# Substitutions in a nanobody directed at a SnoaL-like protein

The target, a SnoaL-like domain-containing protein from Actinomycetes: MSEIIEATELAARRLLIDYTRDMAQSDEDPALIVDRTMTDDVVWVTNGTALTRDQLIAHAAPARKNATDGEMLIDELLVDGSRFAARCRLVAEHRKLGRVSMDWILTGEVAEDGRVRRIHQLTRST

The starting nanobody (VHH): EVQLVESGGGLVQPGGSLTLSCAASGSTDIPKLMAWYRQAPGKKRELVAEIKRDGSTKYMDSVKGRFTISRDNAKNSVYLQMNSLRAEDTAVYYCAAYTLGPGYDTDRHWGQGTLVTVSS

Predicted starting complex, target first:
Amino acid sequence: MSEIIEATELAARRLLIDYTRDMAQSDEDPALIVDRTMTDDVVWVTNGTALTRDQLIAHAAPARKNATDGEMLIDELLVDGSRFAARCRLVAEHRKLGRVSMDWILTGEVAEDGRVRRIHQLTRST
Amino acid sequence: EVQLVESGGGLVQPGGSLTLSCAASGSTDIPKLMAWYRQAPGKKRELVAEIKRDGSTKYMDSVKGRFTISRDNAKNSVYLQMNSLRAEDTAVYYCAAYTLGPGYDTDRHWGQGTLVTVSS
């Protein structure tokens, strides 16, 4: 259904662009950012490790300290119903490490309320 | 996790030279930054030199011109060539490696240390 596909693309872009930017560059409470982006029962697995809600929230502090100019670049976004797959790059000038880049390859699923309920992700720093 | 093994420490006379080596293992990525720290008895651990994956370096002032840090990315190894050694260079030297962690945090990994003694 075209309407479901459009909603899924919007949710995926909100996660990839808005969520990552807000966590790194906003003064907003990170818990509010997580909760409006993801369902309460979200499953987020990175490189085989499941991340808790508290761990997702905790990522904001080092991002805001180290990489305030970070940008997500979406190279591909594929949508099928409520599911999506993306290939993208998160790039920044890291305060300690210099210029950094992280490749993201992920699949995701969007809940009926438009929040993300599932992410399975592989990352590689380059 | 990343494991670091240092070698090359020892006893040397003032004005002498030593080469320290550190090999990193247990990571699929080459560490973004590798470094040597040192700690003399009763003193805080201090940065001696660091080297990024692209080869750029930084040195503490007291070792500039005497110490050279280098790395071999194919071997995941970092080296510290120490020339014109002085008594104040006496310390335990520690290898450190830095990898990019979640949320742009840094994961720092330490070696066990290798003792350098500069004594006449």

The site comprised a helical stretch of the target bearing His59, Pro62, Ala63 and Asn66, a largely strand segment from Leu90 to Met102, and the C-terminal Ser125 and Thr126. At the outset, the binder's CDR3 loop spanned the first two regions, CDR1 reached target Lys96, Leu97 and the C terminus, and CDR2 hydrogen-bonded to the backbone of target Thr126.

Both chains are numbered sequentially, without an antibody numbering scheme. Every structure and outcome described here was predicted, and none was measured. Each candidate was made from, and compared with, the working design, meaning the best design up to that point.

## P102F

Replacing CDR3 Pro102 with phenylalanine left the ranking about the same, and proline was retained. Proline had rested against target His59, whereas phenylalanine also reached Leu51 and Leu56. Binder Asp29 and Thr106 gained hydrogen bonds, but the backbone bond between binder Gly103 and target Ala63 disappeared, so gains and losses may have cancelled.

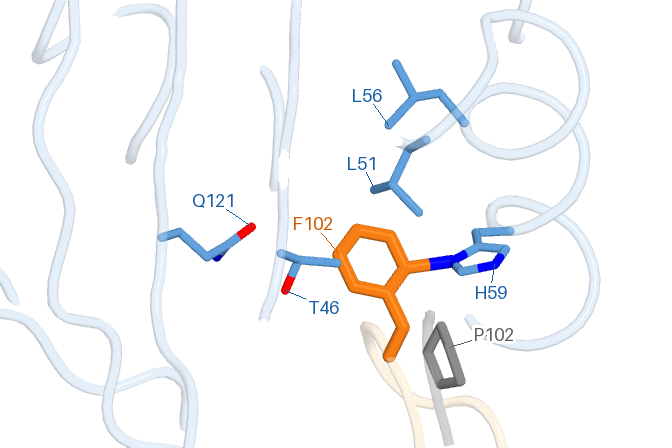
P102F is shown with the old side chain in gray, the new one in orange, and target Thr46, Leu51, Leu56, His59 and Gln121 in blue. Each close-up shows one of several predicted models, with close polar atoms joined by dashes; the discussion ignores those that don't recur across predictions.

## Y98R

The Y98R candidate, altered in CDR3, ranked lower and was set aside. Tyrosine had packed against target Lys96, and with arginine the complex could not be modelled reliably. An aromatic ring can lie along the hydrocarbon part of a lysine, and exchanging it for another positive charge was plausibly unfavorable.

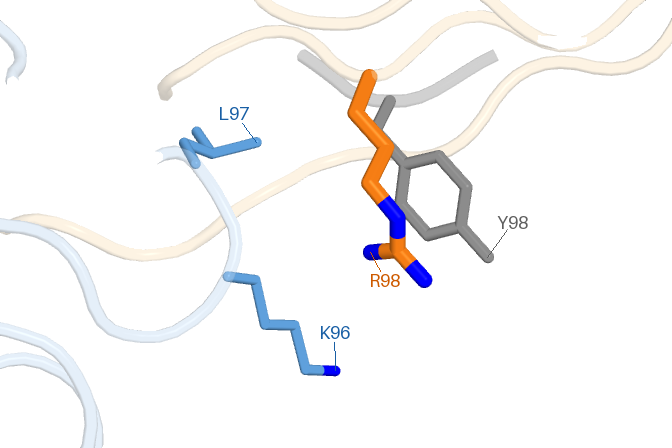
Y98R is shown beside target Lys96 and Leu97.

## D29S

In CDR1, D29S made no appreciable difference to the ranking and was not adopted. Aspartate had only grazed target Arg124 and Ser125, and serine formed no persistent contact. The acidic side chain therefore seemed to contribute little.

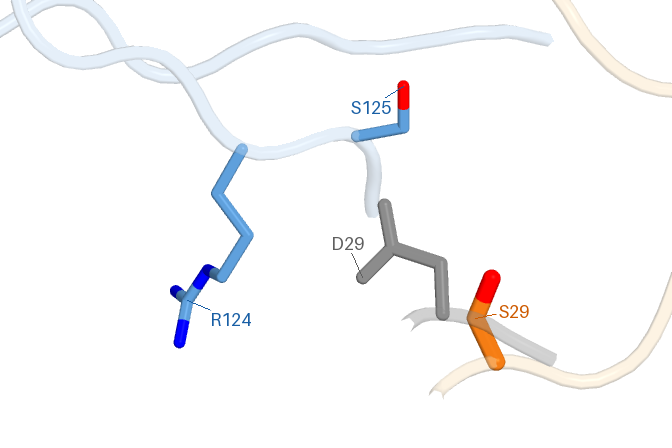
D29S is shown near target Arg124 and Ser125.

## Y104L

The CDR3 substitution Y104L ranked higher and entered the working design. Tyrosine had packed against target Ala63, Ala67, Leu90, Ala92 and His94. Leucine retained only Ala63 among these, although the hydrogen bonds from its backbone to target Asn66 and His94 persisted. Binder Thr106 also lost its packing against target Leu97. These reduced contacts did not explain the improvement, though a smaller side chain may have fitted with less strain.

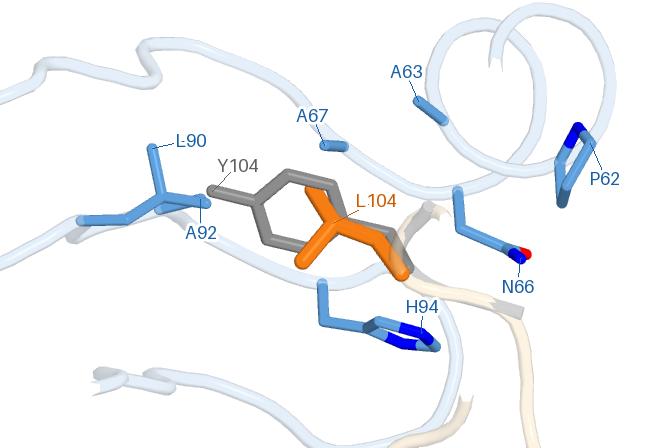
Y104L is shown among target Pro62, Ala63, Asn66, Ala67, Leu90, Ala92 and His94.

## K32M

With K32M in CDR1, the candidate ranked lower, so lysine stayed. Lysine had lain against target Leu97 and hydrogen-bonded to the Thr126 backbone. Methionine kept the first contact and added target Val100, but lost the bond. CDR3 contacts shifted too, and binder Gly103 lost its bond to target Ala63. The added hydrophobic contact apparently did not repay these losses.

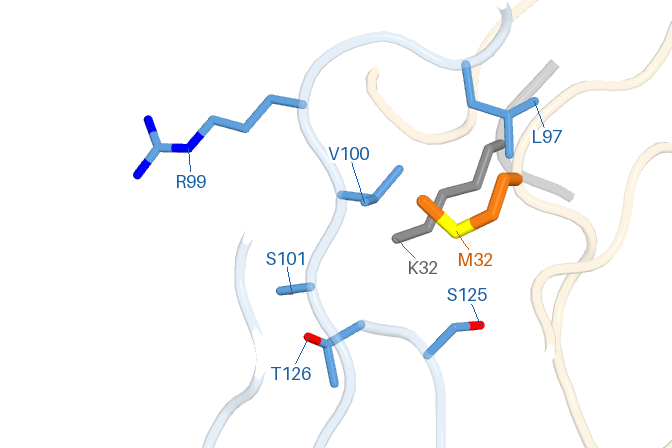
K32M is shown with target Leu97, Arg99, Val100, Ser101, Ser125 and Thr126.

## L100P

Introducing L100P into CDR3 gave a candidate that ranked far lower and was discarded. Leucine had covered a hydrophobic patch formed by target Leu97, Val100 and Met102, and the proline variant had no dependable placement on the target. Proline has a shorter reach, restricts the backbone and lacks an amide hydrogen, so both packing and loop shape may have suffered.

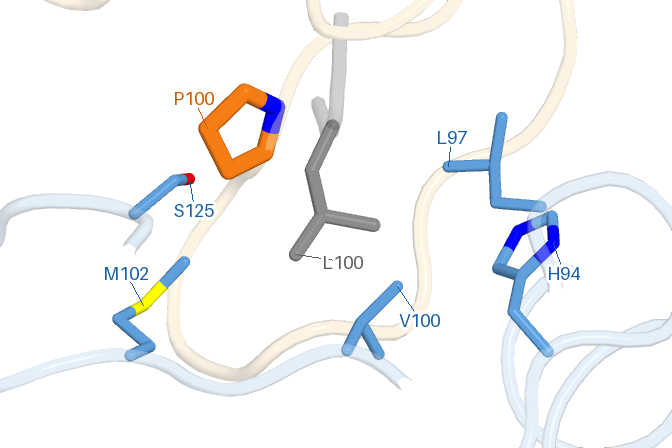
L100P is shown with target His94, Leu97, Val100, Met102 and Ser125.

## Y98E

Y98E ranked lower than the working design, which kept its tyrosine. The ring had leaned on target Lys96, while the glutamate variant's binding geometry was uncertain. Glutamate might have been expected to pair with that lysine, yet both charges had now fared poorly here, suggesting that aromatic packing mattered more than charge complementarity.

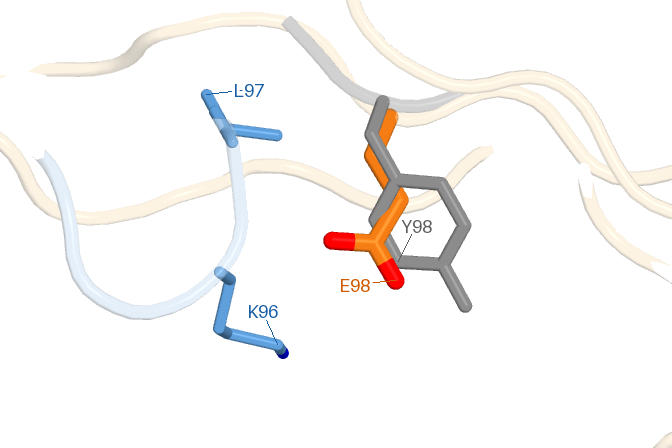
Y98E is shown next to target Lys96 and Leu97.

## T106I

A far lower ranking followed T106I in CDR3, and the substitution was dropped. In the working design, threonine hydrogen-bonded to target His94; with isoleucine, no reliable arrangement of the complex emerged. Both residues branch at the beta carbon, so the loss of the hydroxyl or the added bulk was the likelier cause.

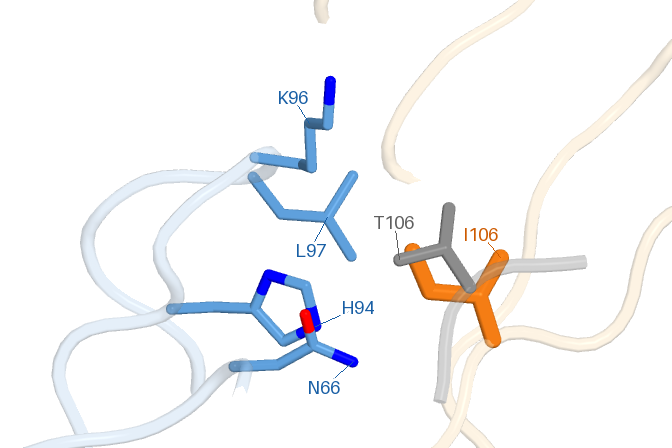
T106I is shown with target Asn66, His94, Lys96 and Leu97.

## K32Y

The K32Y candidate ranked far higher and became the working design. Tyrosine preserved the CDR1 contact with target Leu97 and extended it to Val100 and Ser125. In place of lysine's hydrogen bond to the target backbone at Thr126, it formed one at Ser101. Methionine had also reached Val100 but had made no such bond, so the advantage probably lay in combining a broad, rigid ring with a polar anchor.

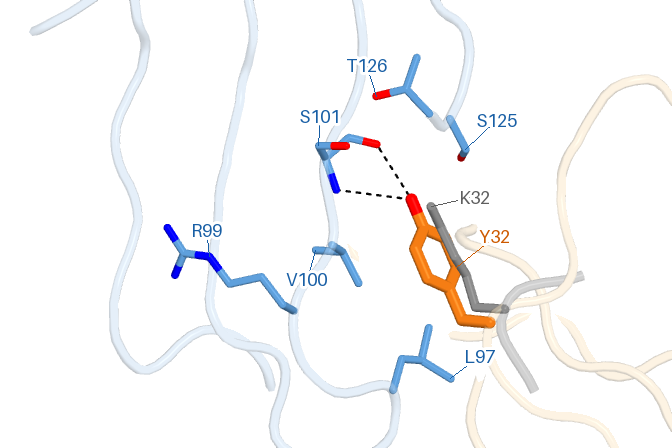
K32Y is shown against target Leu97, Arg99, Val100, Ser101, Ser125 and Thr126.

## P102Q

P102Q ranked about level with the working design and was not carried forward. Proline by now only skimmed target His59 and Pro62, whereas glutamine both packed against His59 and hydrogen-bonded to it. As with phenylalanine, additional contact from this CDR3 position brought no advantage, perhaps because it came at the expense of proline's rigidity.

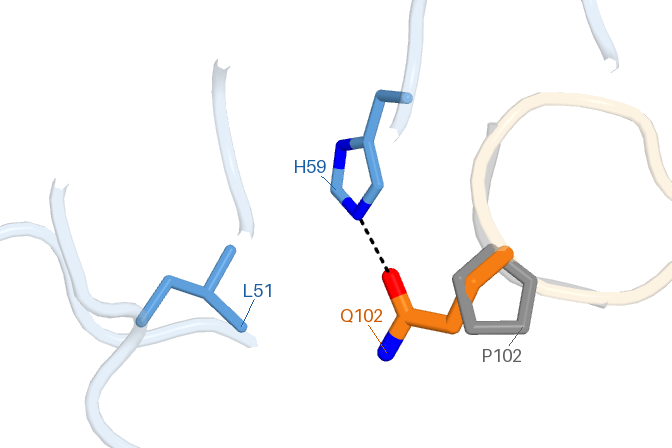
P102Q is shown beside target Leu51 and His59.

## Y32A

Shortened to alanine at CDR1 position 32, the Y32A candidate ranked far lower, and tyrosine was kept. Alanine still touched target Leu97, but lost the packing with Val100 and Ser125 and the bond to Ser101. Binder Leu100 also parted from target Leu97. New contacts made by binder Arg53, Leu100 and Pro102 evidently did not compensate.

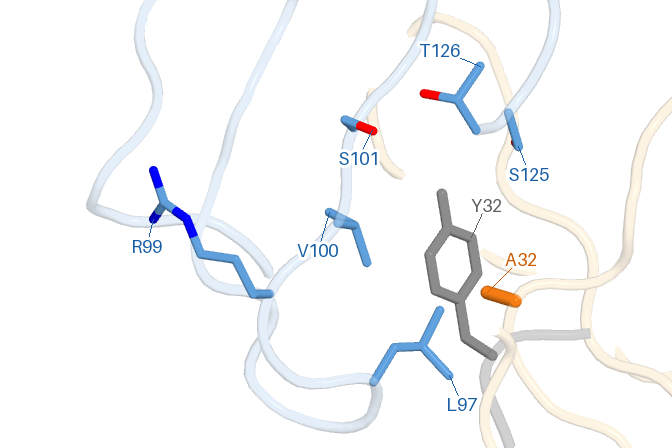
Y32A is shown with target Leu97, Arg99, Val100, Ser101, Ser125 and Thr126.

## D29F

D29F ranked higher and was added to the working design. Where aspartate had scarcely reached target Arg124 and Ser125, phenylalanine packed against Ser125 and Thr126, and nearby in CDR1, binder Leu33 gained contact with target Leu97. Since serine had been neutral here in an earlier background, the benefit probably came from covering the target's C terminus with a large side chain rather than from removing the charge.

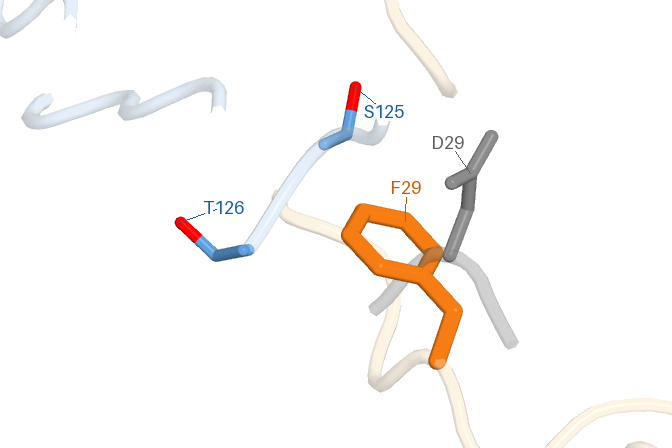
D29F is shown with target Ser125 and Thr126, with the previous binder superimposed on the new pose.

## K52R

The ranking was essentially unchanged by K52R in CDR2, and lysine remained. Lysine had packed against target Leu97. Arginine did likewise, reached target Gly98, and hydrogen-bonded to the target backbone at Arg95 and Lys96. Such bonds must compete with water, which may be why the richer contacts brought no gain.

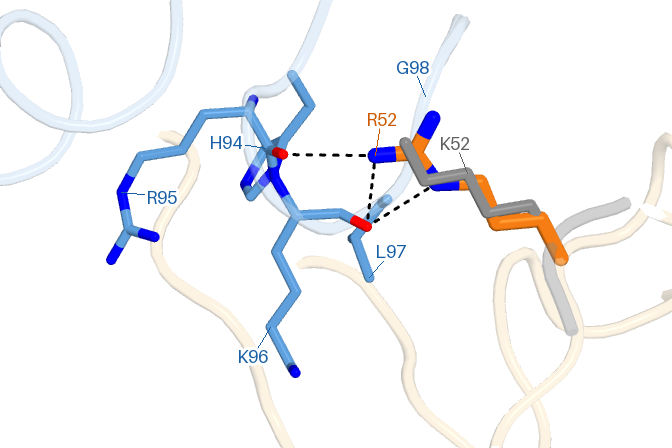
K52R is shown alongside target His94, Arg95, Lys96, Leu97 and Gly98.

## D105I

The candidate carrying D105I in CDR3 ranked far lower and was rejected. Both side chains packed against target Pro62, but the neighbors changed: binder Gly103 and Leu104 lost their backbone hydrogen bonds to target Ala63 and His94, respectively. Although binder Pro102 and Thr106 gained contacts, the pattern suggested that aspartate helped hold the loop in a shape suited to those backbone bonds.

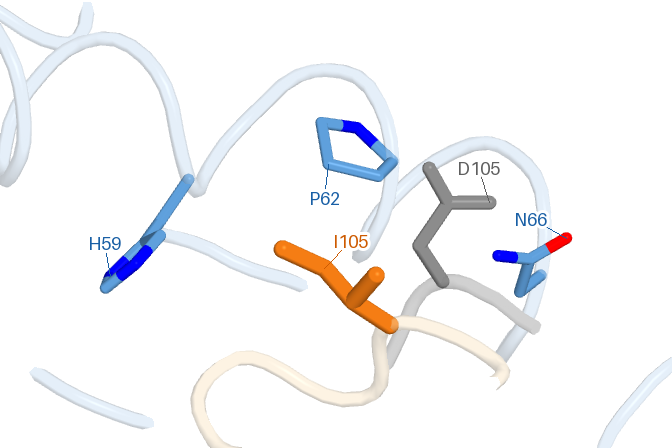
D105I is shown near target His59, Pro62 and Asn66.

## Y32S

Y32S ranked far lower, leaving the working design as it was. Like alanine, serine touched only target Leu97, giving up Val100, Ser125 and the bond to the Ser101 backbone. A hydroxyl alone thus appeared insufficient without the ring that carried it outward and supplied the packing surface.

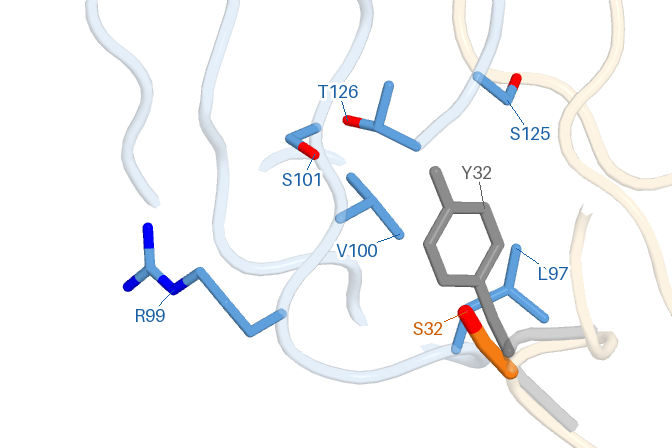
Y32S is shown among target Leu97, Arg99, Val100, Ser101, Ser125 and Thr126.

## D29F+K32Y+Y104L

The best design overall combined D29F+K32Y+Y104L. It ranked far higher than the starting nanobody, and its interface was predicted with confidence.

Its sequence: EVQLVESGGGLVQPGGSLTLSCAASGSTFIPYLMAWYRQAPGKKRELVAEIKRDGSTKYMDSVKGRFTISRDNAKNSVYLQMNSLRAEDTAVYYCAAYTLGPGLDTDRHWGQGTLVTVSS

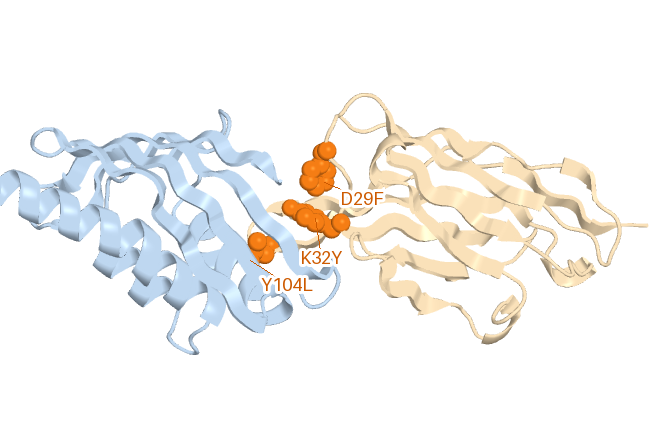
The whole final complex is shown with the target in pale blue, the binder in pale orange, and the side chains of D29F+K32Y+Y104L as orange spheres.

## What the predictions favored

The modelled interface centered on target Leu97, which was contacted by binder Tyr32, Leu33, Lys52, Tyr98, Leu100 and Thr106. Around it, the predictions favored tyrosine at binder position 32 for both packing and hydrogen bonding, an aromatic ring at 98 against target Lys96, and leucine at 100 on the hydrophobic strand surface. At the target's C terminus they favored phenylalanine at binder position 29, with binder Arg53 bonding to the target backbone nearby.

On the helical side, the binder relied on backbone hydrogen bonds from Gly103 and Leu104. Leucine was preferred to tyrosine at 104, and the small polar residues Asp105 and Thr106 were strongly preferred to isoleucine. Binder positions 52 and 102 tolerated the replacements tried but gained nothing from extra contacts. The predictions argued against small side chains or methionine at 32, either charge at 98, proline at 100, and branched hydrophobic bulk at 105 or 106.